The starting design is an antibody Fv set against a largely loop-built surface of a PEBP family protein from Candidatus Berkelbacteria, of which the target sequence may be just one domain. Every structure and outcome here is computed, and none comes from a measurement.

Target: MKLVSSDFQNNGELPAKFTCDGEGIWPNLQWSEFPAETKSFTFYLYDPDAPSGNFIHWFLINIPKEIVEIKSDEKPTCDELSNSSGKVGWYPPCPPSGKHRYVFEIFALSVEKLNISEIKNKTDLSSYILDSAQIIGLYQRK

Starting design: VH: DVQLKQSGPGLVQPSQSLSITCTVSGFSIRVASFHWVRQSPGKGLEWLGVIWYQDLIDYNAAFISRLTISKDNSKSQVFFKMNSLQANDTGIYYCGRGSPGFTKLYWGQGTSVTVSS VL: DIQMTQTTSSLSASLGDRVTISCRASQDIFNLLNWYQQKPDGTVKLLIYYASFLESGVPSRFSGSGSGTDYSLTISNLEQEDIATYFCQQDFSLAVTFGGGTKLEIK

Predicted structure:
């Protein structure tokens, strides 16, 4: 399985456009080379360098198997779960200090649909994961 | 270059409705939040509500009974409608673009609204 | 709702002066505080976001500071174009709330 972006390279700089210092939108993402038995995708963006530990920035479940990309100009078809700020949806990268890793992850799942009420963290997915990929963007405030 | 252009000023009769259109260029409204704020004599700036990129809407509780916020993504337009206007609703009405998770606002030019008795 | 207080409603100063405008929140807002400039024609521009970060294209004579409940906007070397009303706004919770404004005039 592969995950790529047209906006940044793996372990490359995340443009300010995708952060609190810019427009604060999500980047373009595309995945491929997943198992044929895949029935849905889950997307997970987190900051392992946050002071609180793994800060969840975006958590998407129930992405249809036909969807192989996230476009920066529209919301993907999915169910959005809570980020670590307590709100549902996207929370832009905004590191309080230092250079942080922003880990974008895609999971190919063996089930078509997850029950929203049963999923709180990516560890709740472990029995359904067929394959995964990640891309890391780096960002530091000016 | 992102721009927010509001519909023209309005003279409104008491008990009538106010409609304002905010037309957005240079940016996709599918991925932003849009806020409405008014400035009135004696009350200053009042936040009226927001439409989030998920199409969820939050209203200021004082206005929820008479305010409707909506948008048309294909036209790049955000709509504001307020019913039952009274003289104390006179003021300048602004649309403002926020990012998906933050309310640092980029403002339209404002729409001057007068409610005459 | 979080109340935002600007105790100084009007301020007169001379060209070249350093002026400071204060804003107080009724609770901690964790630096989620923005400053806006409203010109006499009603045009509103973002100056400072996240308490202290300068918006692109805003002159460096503007600066923001503070934390917790107490925040300030400072204009060093005051210029004629700085005649405006200045508002703080908290970005921590809904409903979004603004300070009452501080009108700056050149004497």
């Amino acid at each position: 399985m592969k995950l790529v972006s047209s906006d940044f390279q793996n372990n490359g700089e995340l443009p300010a456009k995708f952060t609190c210092d810019g427009e604060g939108i999500w980047p373009n993402l595309q995945w491929s080379e997943f198992p044929a038995e895949t029935k849905s995708f889950t997307f997970y963006l987190y900051d392992p360098d946050a002071p609180s530990g793994n800060f969840i920035h975006w958590f998407l479940i129930n992405i249809p198997k036909e969807i192989v990309e996230i476009k920066s100009d529209e919301k993907p078809t999915c169910d959005e779960l809570s980020n670590s700020s307590g709100k549902v949806g996207w929370y832009p990268p905004c590191p309080p200090s230092g250079k942080h890793r922003y880990v974008f992850e895609i999971f190919a799942l063996s089930v078509e649909k997850l029950n929203i009420s049963e999923i709180k963290n990516k560890t709740d997915l472990s029995s359904y994961i067929l394959d995964s990929a990640q891309i890391i963007g780096l960002y530091q405030r000016k | 270059d992102v721009q927010l252009k509001q519909s023209g000023p309005g003279l409104v009769q008491p008990s009538q409705s106010l409609s304002i259109t905010c037309t957005v260029s240079g940016f996709s409204i599918r991925v932003a939040s849009f806020h409405w704020v008014r400035q009135s004599p004696g009350k200053g700036l009042e936040w009226l509500g927001v439409i989030w990129y998920q199409d969820l809407i939050d209203y200021n509780a004082a206005f929820i009974s008479r305010l409707t916020i909506s948008k048309d993504n294909s036209k790049s337009q955000v709509f504001f409608k307020m019913n039952s206007l009274q003289a104390n609703d006179t003021g300048i009405y602004y649309c403002g673009r926020g990012s998906p998770g933050f309310t640092k606002l980029y403002w339209g030019q404002g729409t001057s609204v007068t409610v005459s008795s | 709702d979080i109340q935002m207080t600007q105790t100084t409603s009007s301020l007169s100063a001379s060209l070249g002066d350093r002026v400071t405008i204060s804003c107080r929140a009724s609770q901690d807002i964790f630096n989620l505080l923005n400053w806006y400039q409203q010109k006499p024609d009603g045009t509103v521009k973002l100056l400072i976001y996240y308490a202290s970060f300068l918006e692109s294209g805003v002159p460096s004579r503007f600066s923001g500071s503070g934390s917790g409940t107490d925040y300030s906007l400072t204009i060093s070397n005051l210029e004629q174009e700085d005649i405006a009303t200045y508002f703080c706004q908290q970005d921590f919770s809904l409903a979004v709330t603004f300070g009452g404004g501080t009108k700056l005039e050149i004497k």

Residues are numbered sequentially along the heavy chain (HC), the light chain (LC) and the target. HC Phe27, Ser28, Arg30 and Val31 lie along target Glu23, Ile25, Trp26, Asp73 and Glu74. HC Tyr53 and Pro100 meet target Trp90, HC Phe102 rests against target Cys20, Tyr91, Pro92 and Cys94, and the LC reaches target Asp21 and Arg141. Each variant is compared with the working design, the best so far.

Would HC Pro100 to Tyr with LC Leu54 to Phe change binding? Yes, it is predicted to be far weaker. The CDR-H3 proline lies against target Trp90, while the CDR-L2 leucine only grazes target Lys142. The variant cannot be placed reliably. Losing a compact, rigid ring may unsettle CDR-H3, but either mutation could be responsible.

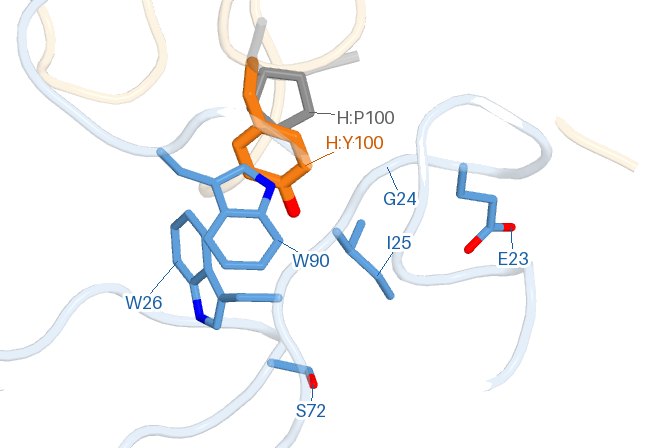
HC Pro100 to Tyr near target Trp26 and Trp90, with the old side chain gray, the new one orange and target residues blue. The close-ups each come from a single predicted structure, whose polar contacts are dashed; a bond that most other predictions lack is treated as absent in the text.

Does the HC Gly101 to Leu variant bind more tightly? No, much less tightly, by prediction. This CDR-H3 glycine brushes target Trp90 and Pro92, and with leucine no dependable complex emerges. The loop may favor glycine's small size or backbone freedom.

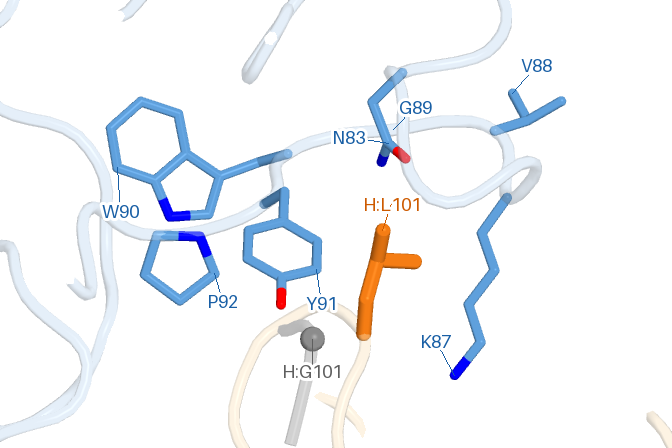
HC Gly101 to Leu near target Lys87, Trp90 and Pro92.

What is the effect of HC Phe27 to Tyr, Ser28 to Asn and Tyr53 to Met together? Very unfavorable: predicted binding suffers badly. In CDR-H1, Phe27 touches target Glu23 and Ile25, and Ser28 hydrogen-bonds to the target Asp73 backbone. In CDR-H2, Tyr53 nestles among target Trp26, Lys75, Glu80 and Trp90, hydrogen-bonding to Glu80 and the Trp90 backbone. The variant's position is uncertain. Methionine has neither ring nor hydroxyl, making it a plausible but unproven cause.

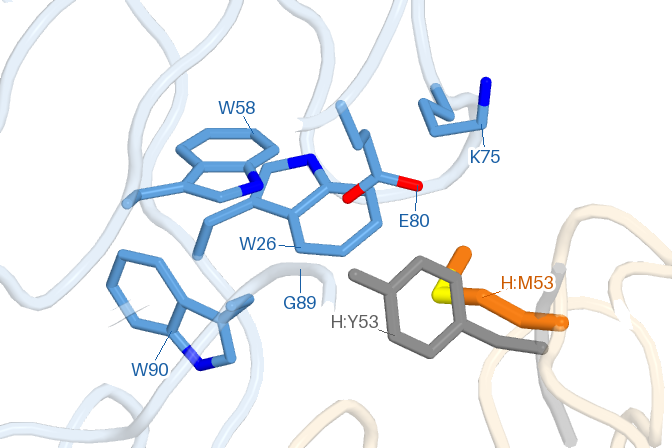
HC Tyr53 to Met among target Trp26, Glu80 and Trp90.

In which direction does binding move with HC Phe27 to Gly and Tyr53 to Phe? Steeply downward, in the prediction, and no trustworthy arrangement is found. Phenylalanine keeps the ring at 53 but lacks the hydroxyl that can bond to target Glu80. Glycine also strips away the side chain touching target Glu23 and Ile25, so the hydroxyl's worth is not isolated.

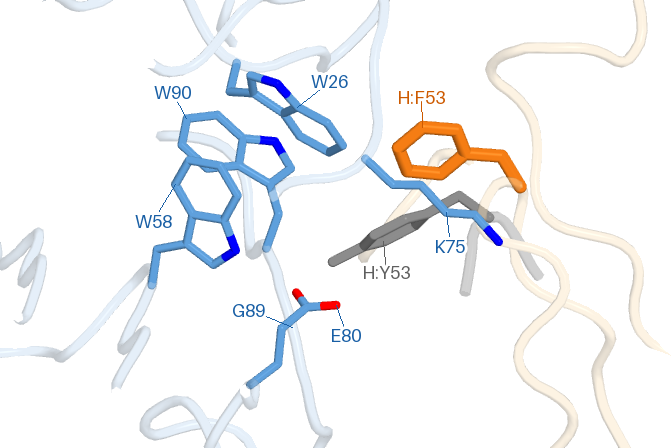
HC Tyr53 to Phe among target Trp26, Trp58, Glu80 and Trp90.

Do HC Arg30 to Thr, HC Thr103 to Ile and LC Ser52 to Asn make a better binder? No, a worse one is predicted. Position 30 in CDR-H1 trades contact with target Glu74 for a hydrogen bond to the target Asp73 backbone. HC Ile103 newly skims target Lys87, and LC 52 has no lasting contact either way. Removing a positive charge beside acidic residues may cost something, though the mutations cannot be separated.

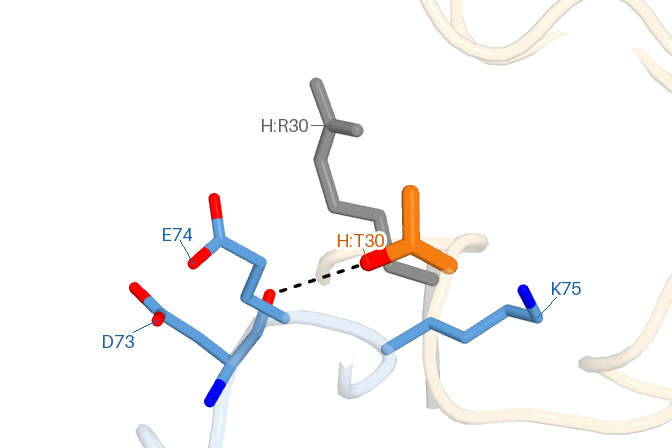
HC Arg30 to Thr beside target Asp73 and Glu74.

Would HC Lys104 to Asp alter binding? Yes, the expected binding is much weaker. The CDR-H3 lysine hydrogen-bonds to the backbone of target Cys20, and the variant finds no convincing placement. Aspartate is shorter, cannot donate that bond, and would bring negative charge near target Asp21.

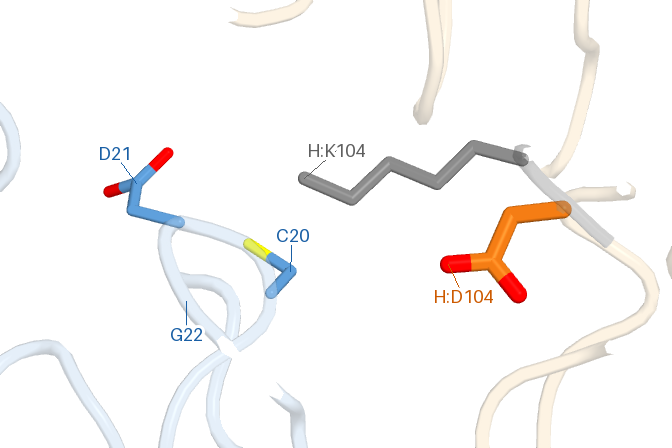
HC Lys104 to Asp near target Cys20, Asp21 and Gly22.

Does the HC Lys104 to Leu variant hold the target more tightly? No, far less tightly in the model, again without a reliable complex. Leucine is uncharged, so repulsion alone cannot account for both results. The position probably needs lysine's long reach and positive, hydrogen-bonding tip.

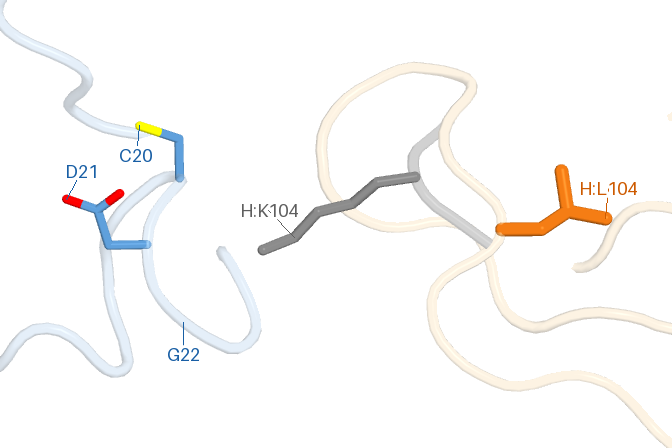
HC Lys104 to Leu near target Cys20 and Asp21, with the variant laid onto the earlier design's pose.

How does HC Gln54 to Asn affect binding? Favorably: predicted binding improves. The shorter CDR-H2 amide keeps its hydrogen bond to the target Val88 backbone and adds one to target Glu80, while HC Leu56 settles against Val88. This apparently outweighs a loosening of CDR-H1, where HC Phe27 leaves target Ile25, HC Val31 leaves target Glu74 and HC Ser28 loses its backbone bond. This variant becomes the working design.

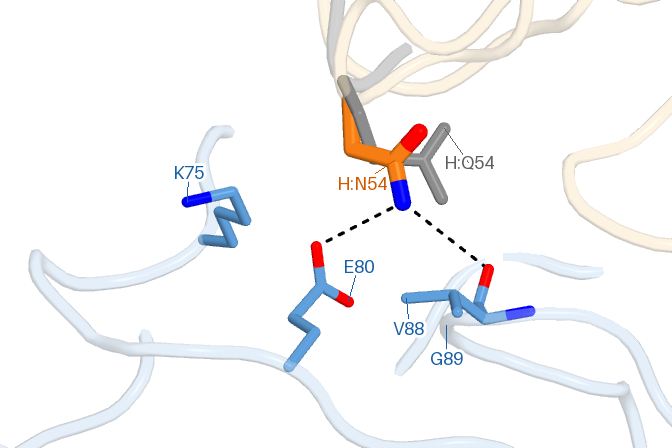
HC Gln54 to Asn near target Lys75, Glu80 and Val88.

Which way does HC Ser28 to Arg shift binding? Downward, as computed. Serine now only brushes target Asp73, whereas arginine lies against it and forms a salt bridge, and HC Tyr53 and Asn54 gain contact with target Lys75. These gains do not explain the decline, but they show that an added salt bridge need not improve a design.

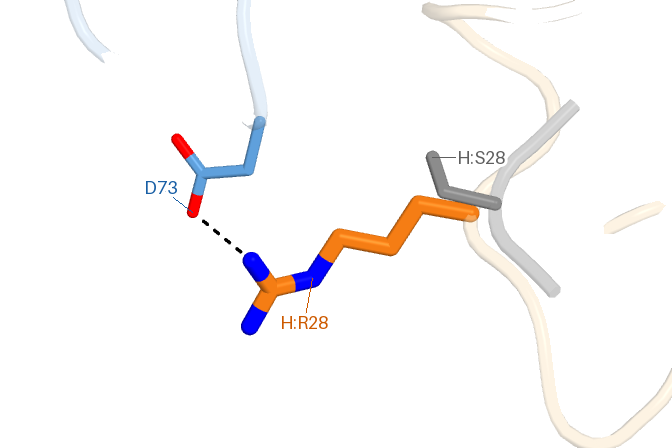
HC Ser28 to Arg beside target Asp73.

Is the binder better with HC Tyr53 to His and LC Tyr50 to Thr? No, it is predicted to be worse. Histidine keeps contact with target Trp26 and the bond to Glu80, but loses tyrosine's packing against Glu80 and Trp90 and its bonds to target Trp58 and the Trp90 backbone. In CDR-L2, threonine replaces a ring resting on target Cys94 and Arg141 with a hydrogen bond to Arg141. Both smaller residues cover less surface, which a new salt bridge from LC Asp91 to target Lys87 seemingly cannot offset.

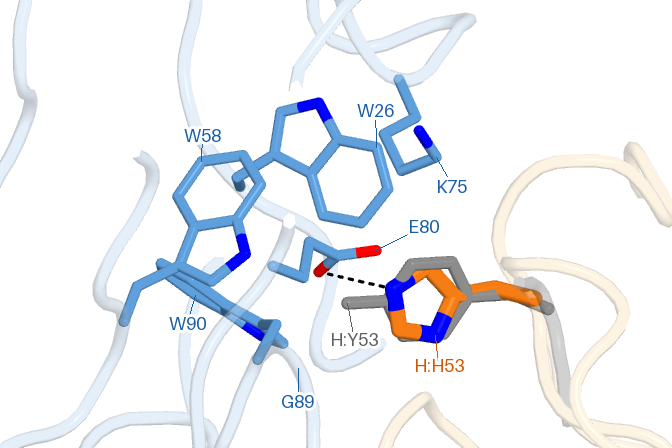
HC Tyr53 to His among target Trp26, Trp58, Glu80 and Trp90.

Would LC Tyr49 to Trp make any difference to binding? Yes, it should be far weaker, according to the prediction. This framework tyrosine both touches and hydrogen-bonds to target Asp21, and with tryptophan the docking becomes uncertain. The larger ring probably cannot put a donor where the hydroxyl sits.

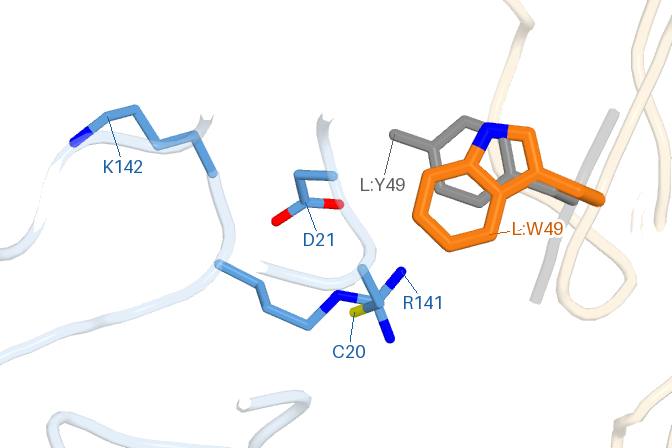
LC Tyr49 to Trp near target Asp21 and Arg141.

Does the HC Gly101 to Phe variant bind more tightly? No, it is modelled as less tight. The ring does find room against target Lys87, Tyr91 and Pro92. However, HC Phe102 loses target Cys94, HC Phe27 loses target Glu23, and the HC Lys104 bond moves from the backbone of target Cys20 to that of Gly22. Despite gains at target Trp26 and Lys75, a side chain here seems to disturb its neighbors, as leucine may also do.

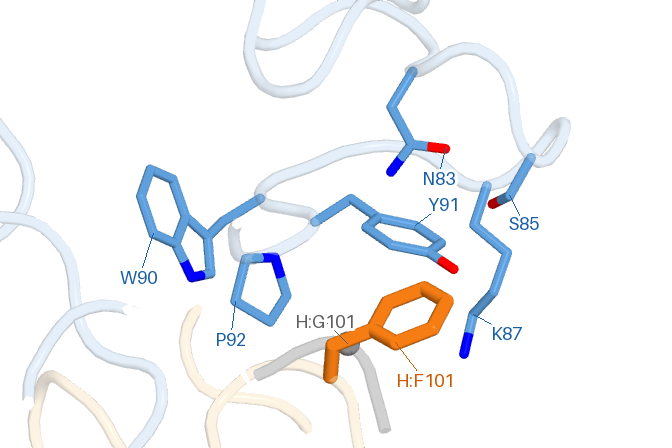
HC Gly101 to Phe near target Lys87, Tyr91 and Pro92.

What effect do HC Gly98 to Ala, LC Ser52 to Asn and LC Ala95 to Ser have? A favorable one: predicted binding improves. None of these positions, in CDR-H3, CDR-L2 and CDR-L3 respectively, holds the target steadily before or after. Elsewhere, HC Asn54 gains target Lys75, HC Pro100 moves from target Gly24 to Trp26, and HC Ser99 takes up Gly24. The benefit may come through loop shape, with no single mutation earning the credit. All three pass into the working design.

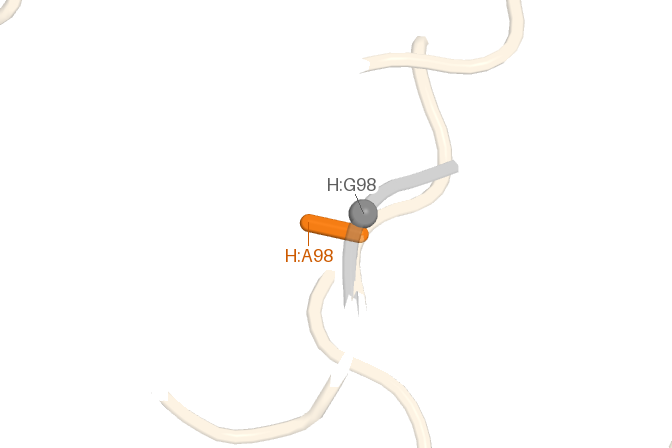
HC Gly98 to Ala, with no target residue close enough to draw.

In which direction do HC Pro100 to Tyr, LC Leu32 to Asn and LC Leu94 to Asp take binding? Sharply downward, by computation. Tyrosine keeps target Trp90 but loses Trp26, and LC 32 gives up a light touch on target Tyr91. LC 94 exchanges packing against target Lys87 for a salt bridge. HC Asn54 also loses target Lys75 and Glu80, and HC Leu56 loses target Val88. Both variants with HC Tyr100 fare very poorly, which casts suspicion on it, though it is never tested alone.

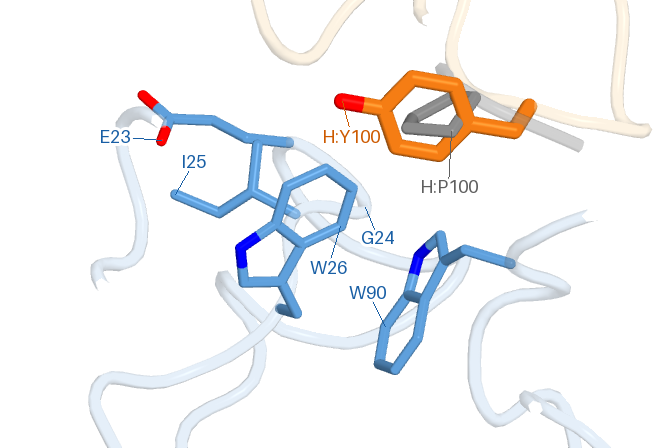
HC Pro100 to Tyr near target Gly24, Trp26 and Trp90.

Do LC Tyr49 to Arg, Tyr50 to Arg and Asp91 to Tyr improve the binder? No, the prediction is for a worse one. Arg49 loses the bond to target Asp21. Arg50 forms a salt bridge with Asp21 and bonds to the target backbone, but abandons the packing against target Cys94, Pro96 and Arg141 and puts like charge near Arg141. LC Tyr91 forfeits the salt bridge to target Lys87, which HC Asp58 picks up as the binder shifts. The new charge pairs appear not to repay these losses.

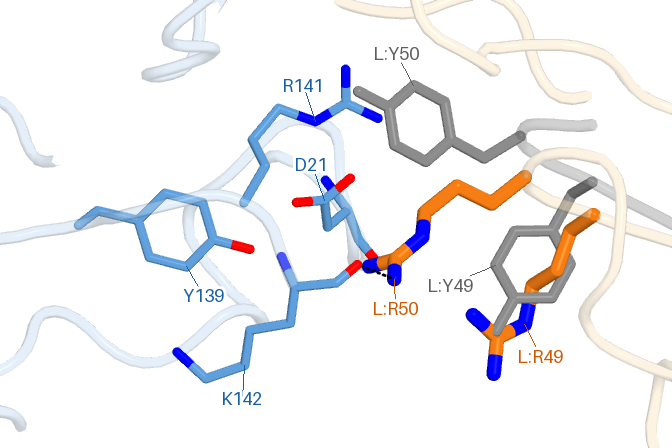
LC Tyr50 to Arg and Tyr49 to Arg near target Asp21 and Arg141, with the old binder laid onto the new pose.

Would HC Gly101 to Glu with LC Phe53 to Met change binding? Yes, to a much weaker predicted level. The glycine's backbone now hydrogen-bonds to target Lys87, and the CDR-L2 phenylalanine lies against target Arg141. The variant has no dependable placement. Another side chain at HC 101 fits the earlier pattern, but losing the ring beside Arg141 may matter too.

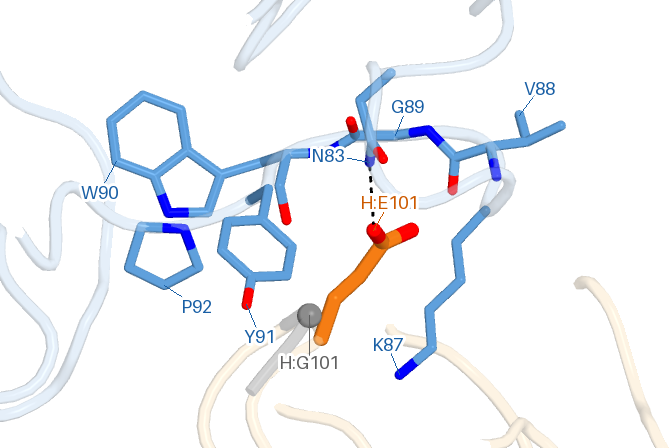
HC Gly101 to Glu near target Lys87, Trp90 and Pro92.

Does the variant with HC Ser33 to Asp and Ile57 to Lys bind more tightly? Yes, more tightly in the prediction. Neither the CDR-H1 nor the CDR-H2 position makes lasting target contact before or after. HC Ser99 swaps its contact with target Gly24 for a hydrogen bond to the target Glu23 backbone. The effect is presumably indirect, and the contacts do not reveal which mutation matters. Both are kept.

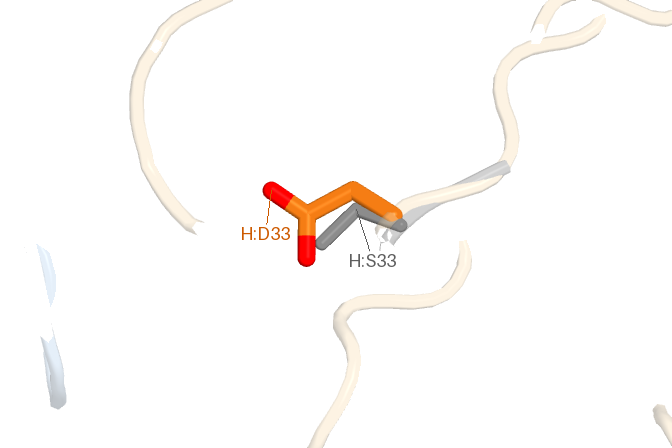
HC Ser33 to Asp, with no target residue close enough to draw.

This variant is the best overall, with a confidently modelled interface and predicted binding far better than at the start. It carries HC Asp33, Asn54, Lys57 and Ala98, and LC Asn52 and Ser95.

Final design: VH: DVQLKQSGPGLVQPSQSLSITCTVSGFSIRVADFHWVRQSPGKGLEWLGVIWYNDLKDYNAAFISRLTISKDNSKSQVFFKMNSLQANDTGIYYCGRASPGFTKLYWGQGTSVTVSS VL: DIQMTQTTSSLSASLGDRVTISCRASQDIFNLLNWYQQKPDGTVKLLIYYANFLESGVPSRFSGSGSGTDYSLTISNLEQEDIATYFCQQDFSLSVTFGGGTKLEIK

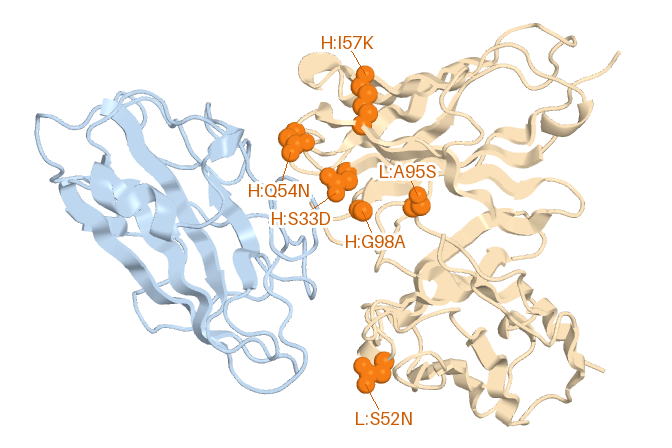
The final complex, with the target pale blue, the binder pale orange and side chains that differ from the start as orange spheres.

For this target, the predictions favor a hydrogen-bonding aromatic, HC Tyr53, among target Trp26, Trp58, Glu80 and Trp90, with the short amide of HC Asn54 bridging target Glu80 and Val88. In CDR-H3 they favor compact Pro100 against the target tryptophans, glycine at 101, and a long, positive Lys104 reaching the target Cys20 backbone. HC Phe102, never varied, covers target Cys20, Tyr91, Pro92 and Cys94. LC Tyr49 suits target Asp21, the rings of LC Tyr50 and Phe53 meet target Arg141, and LC Asp91 and Leu94 flank target Lys87. Support is most direct for HC 54, 101 and 104 and LC 49, which were each changed alone.

The predictions discourage adding side chains at HC 101, replacing the interface tyrosines or HC Lys104, and giving up close packing for a salt bridge. They favor keeping the main contacts while making small adjustments beside and behind them.